A binder for this site on a bacterial (R)-specific enoyl-CoA hydratase had to cover a mixed surface, where exposed prolines and other nonpolar side chains lay among lysines, arginines and asparagines. Burying the first group without stranding the second was the chemical problem. All structures and binding outcomes here came from computational prediction, not from measurement.

Target sequence: MPLDLDALSNWDFEEIEQTLTERDTILYALGLGFGEDPTDRKELAFVYEDGLRAVPSMAVTMGYPGFWLRNPKTGVNWQKVLHGEQWLDIYKPLPVKGNIIGRSRIDFISDKGEGKGAVIYQSREIIDAETGDKLARVAMSAFCRGDGGFGGENRPGPAPTALPDRAPDHVCDIETLPRQALVYRLSGDMNPLHADPDVARSVGFDRPILHGLATYGLAARAILKSLLDYDAARLVGLDVRFSAPVYPGETVRFEIWEEGGEARFRASIPARDVVVLNNGAARFA

Starting minibinder, 63 residues: GHTPEQRALLKKFRDVEKEYFDAYEEMEENGGEANEELYEKYVDLYDQLIDAEYKVFAEIYMQ

The predicted pose of the binder on its target:
């Protein structure tokens, strides 16, 4: 069934109500490897309830509507969908617990043409259910490579961030555990691609791959460590383009440039000479 | 290592990425989206970038 533009244009996302607990907050940070050095009190603040802080990238897990593109009413060939880009804006510090509302929408759909695919741009507002405050906006693009030619507009998305043509100001290597995806998946993304070796092989990977959003969270960890002295409140924006998977157990190298009170970054796997996050941008309060 | 074919795909991606950013900057300096000629060039390069990115992913990592 082809992509159904009318269905997508009228898509009724239910609001998602979530009771966030400190356990959820700690589990998310553990899934990113926070607290690997048990004597590092600055990382311990994200995995120990006494003085607990939320990792800012946790917003991407909040109020999550699930993999709604899998719904056959979309007409999308969900098996050919790739997560392309991730954007985050934080307007107020994330709570470590409380009632959260996620309110999702489709921002626009770009038709690249017959045989060229489509791109769906979607966003989610993260709202404190107690105060009504907007805490964050989480946005992503889905490249629907099996869909296109439905007669829609071909519209480019937001321009990616160019990286400086100079040596990085910081290099931060983050090791991942072979079991990292098995921990990270407990924060909501239960896609078997990240757990079942038969599923991973069926789509062309030698073994389960790490979630793109886990690698994204490692970017937050690298920025907090390298530039912000783990002051979580200062990280208020985080944007990337996903360019290749990470296999759990690999070391991820973050190259970081300081630019005008912001940062640019790129993530790679030195052992495979591959870029896994490109066009990274981090914004500071 | 990469094979010669994989290196060619990576080079194509880097070349398109540079052309894309050059076109974006030129468009922004000369009227933005209102400059139809530069906007059309930018849109074409954006699509080439998406295609080149996907080919790197598909040919190197999806086997």
């Amino acid at each position: 069934m082809p992509l159904d533009l009318d269905a997508l244009s009228n898509w009724d996302f239910e609001e998602i109500e979530q009771t966030l607990t400190e356990r959820d907050t700690i589990l998310y940070a553990l899934g990113l490897g926070f607290g690997e050095d048990p004597t590092d009190r600055k990382e311990l603040a994200f995995v120990y309830e006494d003085g607990l802080r939320a990792v800012p990238s946790m917003a991407v897990t909040m109020g999550y509507p699930g993999f709604w593109l899998r719904n056959p009413k979309t007409g999308v060939n969900w098996q050919k969908v790739l997560h392309g880009e991730q954007w985050l804006d934080i307007y107020k510090p994330l709570p470590v617990k409380g009632n959260i509302i996620g309110r999702s929408r489709i921002d626009f759909i770009s038709d690249k043409g017959e045989g060229k695919g489509a791109v769906i741009y979607q966003s989610r507002e993260i709202i404190d259910a107690e105060t009504g405050d907007k805490l964050a906006r989480v946005a992503m693009s889905a490249f629907c490579r099996g869909d296109g030619g439905f007669g829609g507009e071909n519209r480019p998305g937001p321009a990616p961030t160019a990286l400086p043509d100079r040596a990085p100001d910081h290099v931060c290597d983050i090791e991942t555990l072979p079991r990292q995806a098995l921990v990270y998946r407990l924060s909501g993304d239960m896609n078997p691609l990240h757990a079942d070796p038969d599923v991973a092989r069926s789509v062309g990977f030698d073994r389960p791959i790490l979630h793109g959003l886990a690698t994204y969270g490692l970017a937050a960890r690298a920025i907090l460590k390298s530039l912000l002295d783990y002051d979580a409140a200062r990280l208020v924006g985080l944007d990337v383009r996903f360019s290749a998977p990470v296999y759990p157990g690999e070391t991820v190298r973050f190259e970081i440039w300081e630019e005008g009170g912001e940062a640019r970054f790129r993530a790679s796997i030195p052992a495979r000479d591959v870029v896994v996050l490109n066009n990274g941008a981090a914004r500071f309060a | 290592g990469h094979t010669p074919e994989q290196r060619a795909l990576l080079k194509k991606f880097r070349d398109v990425e540079k052309e894309y950013f050059d076109a974006y900057e030129e468009m922004e300096e000369n009227g933005g989206e209102a400059n139809e000629e530069l906007y059309e060039k930018y849109v074409d390069l954006y699509d080439q970038l998406i295609d080149a990115e996907y080919k790197v992913f598909a040919e190197i990592y999806m086997q």

The binder used two helices. Helix 1 lay along target residues A159 to A162 and reached N278 and N279. Helix 2 ran from the target's P156 and K112, past F143 and L82, to P245 and F205. Each candidate was built on, and compared with, the best design so far, the incumbent.

The first candidate changed E to D at position 17 and F to Y at position 21, and was predicted to bind more weakly. In helix 1, E17 had hydrogen-bonded to the target's N278 and N279, while F21 had rested against P160, T161 and A162. The variant could not be placed reliably. A shorter acid or an added hydroxyl might have been responsible, but the two were not separated.

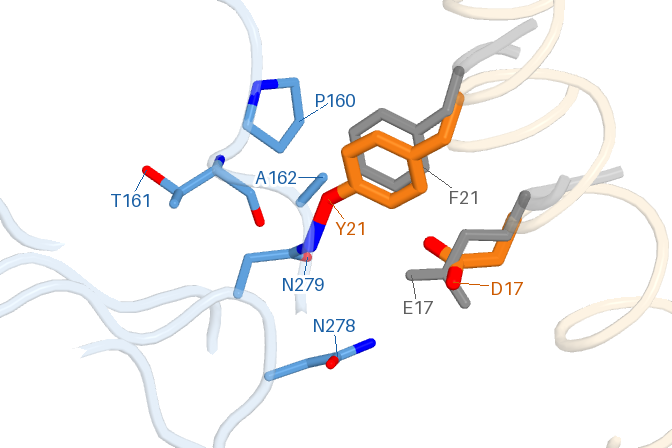
E to D at position 17 and F to Y at position 21 near target P160, T161, A162, N278 and N279, with old side chains gray, new ones orange and target residues blue. Each close-up shows one of several predicted models, with close polar atoms joined by dashes; some don't hold up in repeat predictions, and the text doesn't count them.

With E to Q at position 17 alone, the modelled interaction also got weaker, and the binding geometry was uncertain. Glutamine keeps glutamate's length but loses its charge, which suggested that the carboxylate was the better partner for the target's two asparagines.

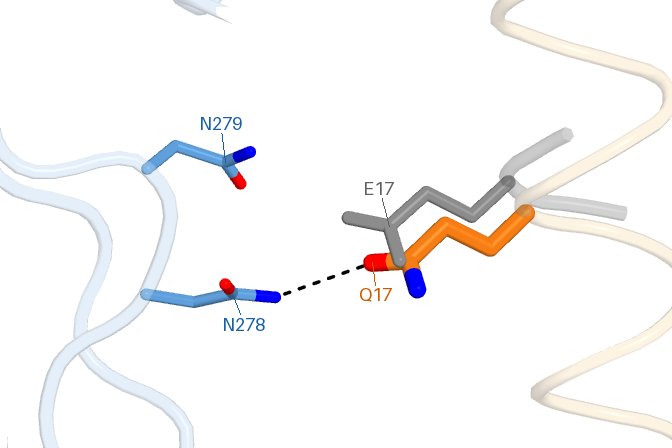
E to Q at position 17, with target N278 and N279.

Changing F to L at position 13 gave a candidate predicted to bind much more tightly. F13, in helix 1, had only grazed the target's N278, and L13 made no lasting contact at all, so the contacts did not explain the gain. Leucine's good helix propensity may have helped. This became the incumbent.

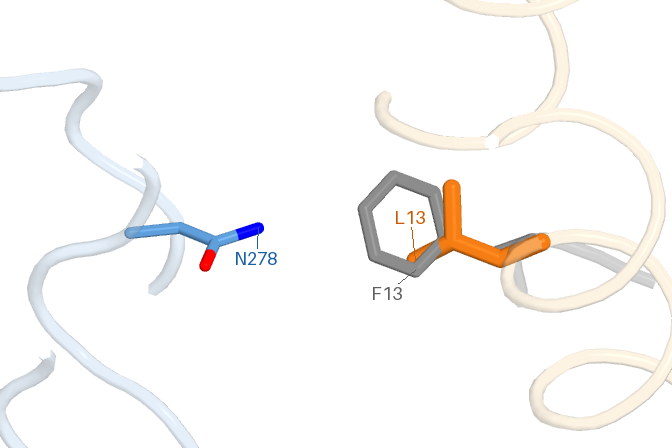
F to L at position 13, with target N278.

Next came Q to Y at position 63, and the modelled interaction got far weaker. The binder's last residue had formed a backbone-to-backbone hydrogen bond with the target's G204. Tyrosine held no stable contact, and binder F57 also lost its packing against P245. The bulky ring may have unseated this end of the binder.

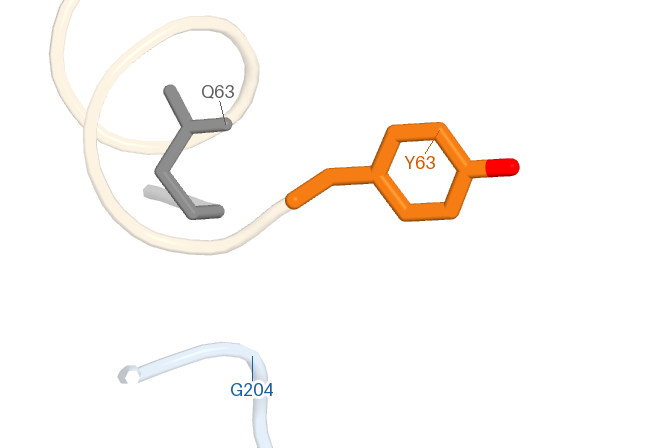
Q to Y at position 63, with target G204.

The candidate with D to P at position 47 was predicted to bind much more weakly. From helix 2, D47 had made a salt bridge to the target's K112 and a hydrogen bond to N154. No trustworthy pose emerged for the variant. Proline can supply neither side-chain interaction, and its missing backbone NH probably disturbed the helix too.

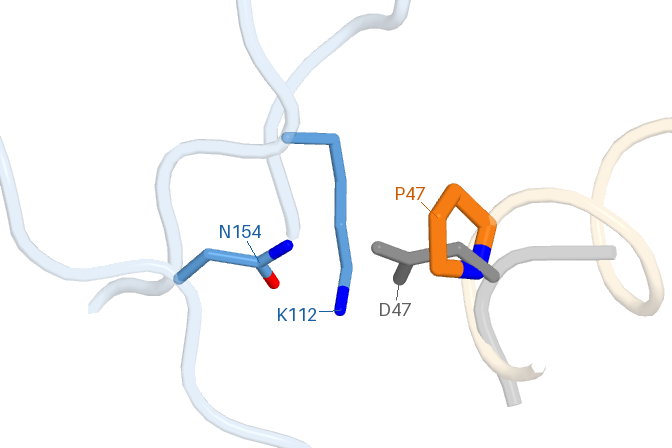
D to P at position 47, with the variant laid onto the earlier design's pose beside target K112 and N154.

Substituting F to H at position 57 made the modelled interaction much weaker. F57, late in helix 2, had sat against the target's L82 and P245, whereas the histidine variant had no dependable placement. A polar imidazole was probably a poor match for that greasy patch.

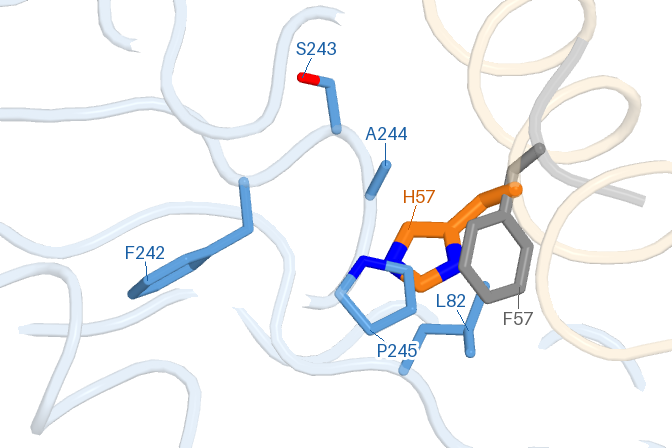
F to H at position 57, with target L82, F242, S243, A244 and P245.

A candidate combining E to T at position 17 with F to Y at position 57 was predicted to bind far more weakly. Its pose was too uncertain to show what replaced E17's bonds to the target's asparagines or F57's packing on L82 and P245. Threonine is short, uncharged and less suited to helices, and tyrosine adds polarity, so either could have contributed.

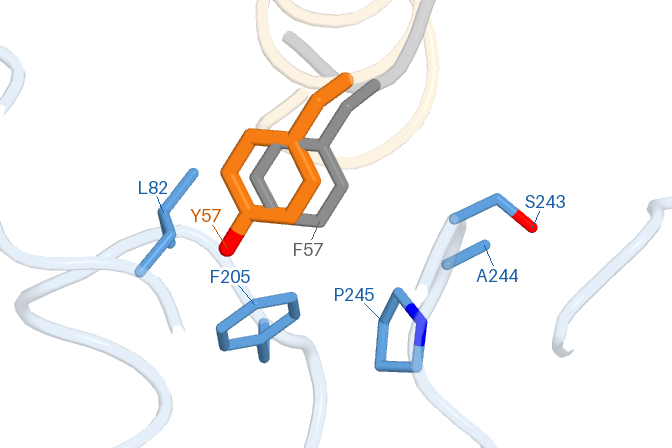
F to Y at position 57, with target L82, F205, S243, A244 and P245.

After Y to D at position 46, the modelled interaction got much stronger. Y46, in helix 2, had hydrogen-bonded to the target's Y121 and packed against P156. D46 kept the P156 contact and formed a salt bridge with K112, giving that lysine a second acidic partner alongside binder D47, which plausibly drove the gain. Elsewhere, binder V43 picked up N154 and Y61 gained a hydrogen bond to the V275 backbone, while E17 let go of N278 and F57 of P245. The new incumbent carried L13 and D46.

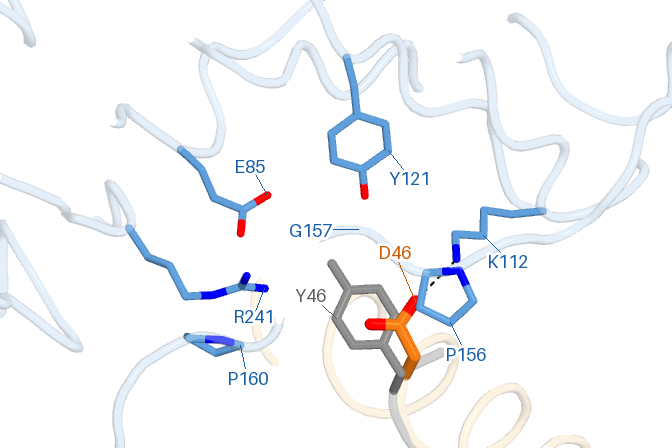
Y to D at position 46, with target residues including K112, Y121 and P156.

Going from D to E at position 51 left predicted binding essentially unchanged. D51, in helix 2, had no regular partner on the target, and the longer E51 reached K116 to form a salt bridge. That pair may have earned little more than it cost in lost hydration and flexibility. D51 stayed.

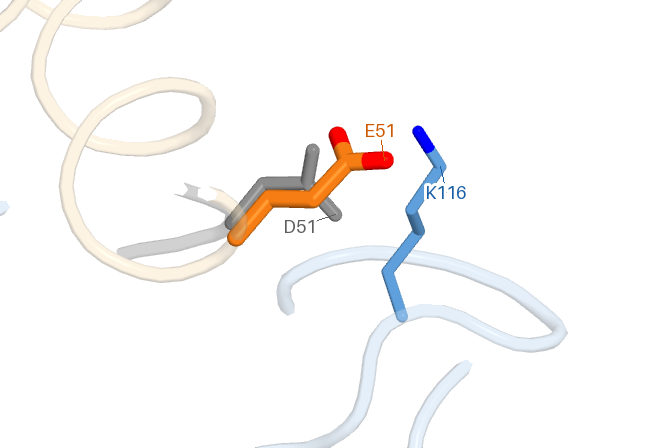
D to E at position 51, with target K116.

The same substitution, D to E at position 47, was predicted to bind more weakly. E47 gave up the target's K112 and N154 to pack against and pair with K116. Binder Y61 lost its bond to V275, although E17 regained N278 and I50 touched K112. The charge was the same, so aspartate's shorter reach seemed to be what suited this spot.

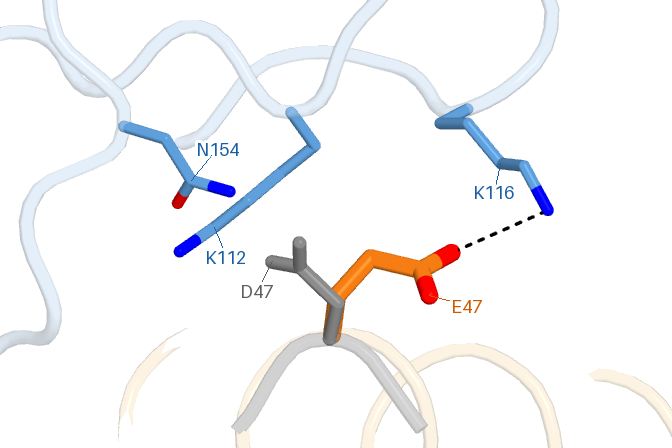
D to E at position 47, with target K112, K116 and N154.

For F to L at position 57, the modelled interaction stayed about as strong. The ring had packed against the target's L82, whereas leucine only brushed L82, S243, A244 and P245, and binder Y61's bond to V275 disappeared. Apparently a nonpolar side chain could serve here without being aromatic. F57 was retained.

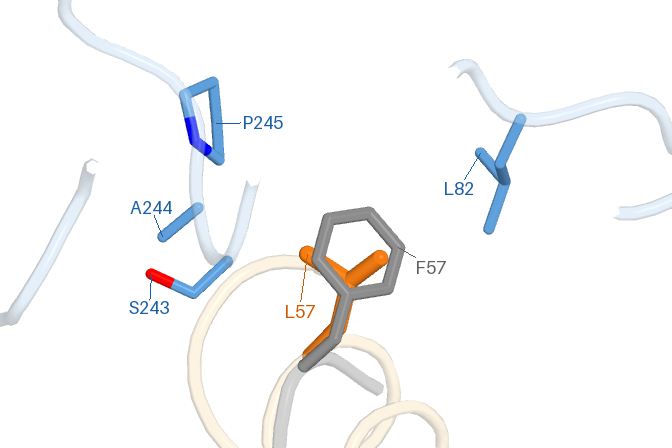
F to L at position 57, with target L82, S243, A244 and P245.

On its own, F to Y at position 57 made no real difference to predicted binding. Y57 kept the contact with the target's L82 and added A244, while Y61 again lost its V275 bond, and the incumbent stood. This cast suspicion on T17 in the earlier pair, though that candidate had also lacked D46.

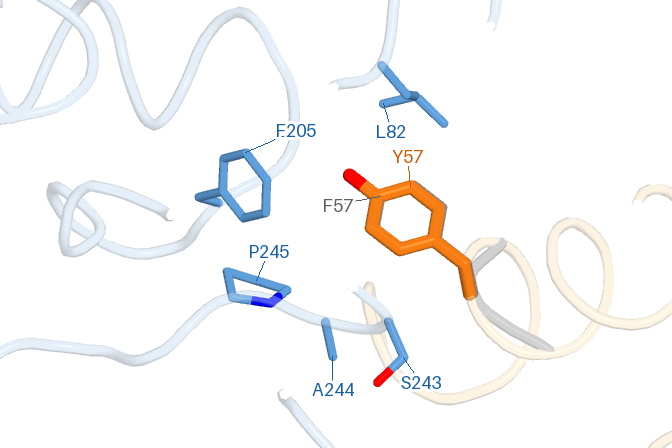
F to Y at position 57, with target L82, F205, S243, A244 and P245.

Two substitutions, H to R at position 2 and I to V at position 60, gave a candidate predicted to bind more tightly. H2, in the N-terminal loop, had packed against and hydrogen-bonded to the target's D273. R2 kept the packing and the backbone bond, and added a salt bridge to D273 and a hydrogen bond to the R272 backbone. Neither residue at position 60, in helix 2, engaged the target consistently. Binder Y61 traded its V275 hydrogen bond for packing, and M62 gained P245. Arginine offered the more visible explanation but was never tested alone, and both substitutions entered the incumbent.

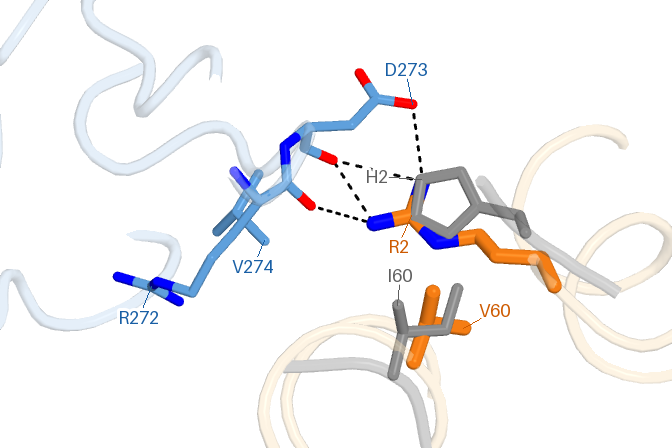
H to R at position 2 and I to V at position 60, with target R272, D273 and V274.

With E to W at position 53 and Y to E at position 61, both in helix 2, the modelled interaction got far weaker. E53's salt bridge to the target's R241 gave way to tryptophan packing against F143, R241 and F242. Y61 had covered S243, A244, V274 and V275, but E61 touched only A244 and V274. Binder R2 also lost its packing and salt bridge with D273, and V43 lost N154. Removing an ion pair and putting charge on a nonpolar patch were both plausible causes.

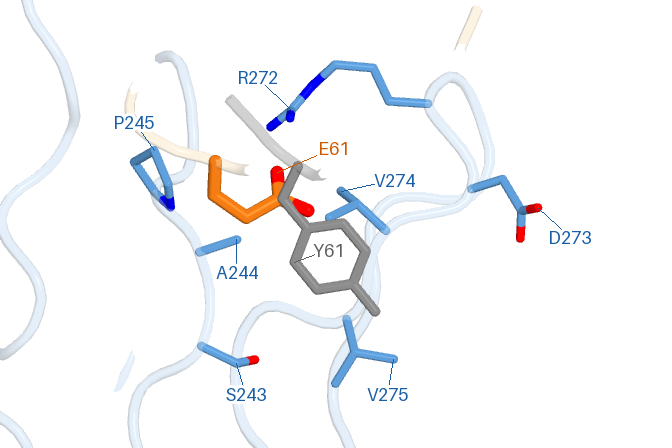
Y to E at position 61, with target residues including S243, A244, V274 and V275.

The best design overall therefore carried R2, L13, D46 and V60. It had a confidently modelled interface and was predicted to bind much more tightly than the start.

Final sequence: GRTPEQRALLKKLRDVEKEYFDAYEEMEENGGEANEELYEKYVDLDDQLIDAEYKVFAEVYMQ

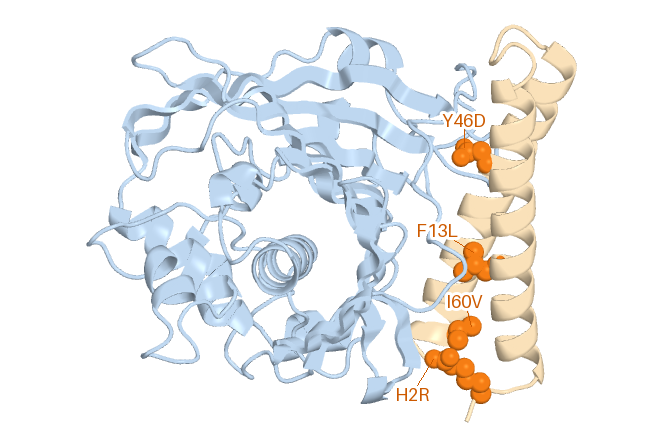
The final complex, with the target pale blue, the binder pale orange and side chains that differ from the start as orange spheres.

For this target, the predictions favored aspartates at binder positions 46 and 47 facing K112, glutamate at 17 near N279, and leucine over phenylalanine at 13. Less directly, they supported arginine at 2 against D273, glutamate at 53 against R241 and tyrosine at 61 over A244 and V274. Position 57 accepted F, L or Y beside L82. The remaining packing, never probed in isolation, came from binder Y20, F21 and Y24 on the target's A159 to A162, Y42 and V43 on P156, I50 and Y54 on F143, and M62 on F205 and P245. The predictions argued against glutamine at 17, proline or glutamate at 47, histidine at 57, tyrosine at 63 and the combination of W53 with E61, and they showed no benefit from reaching for the target's K116.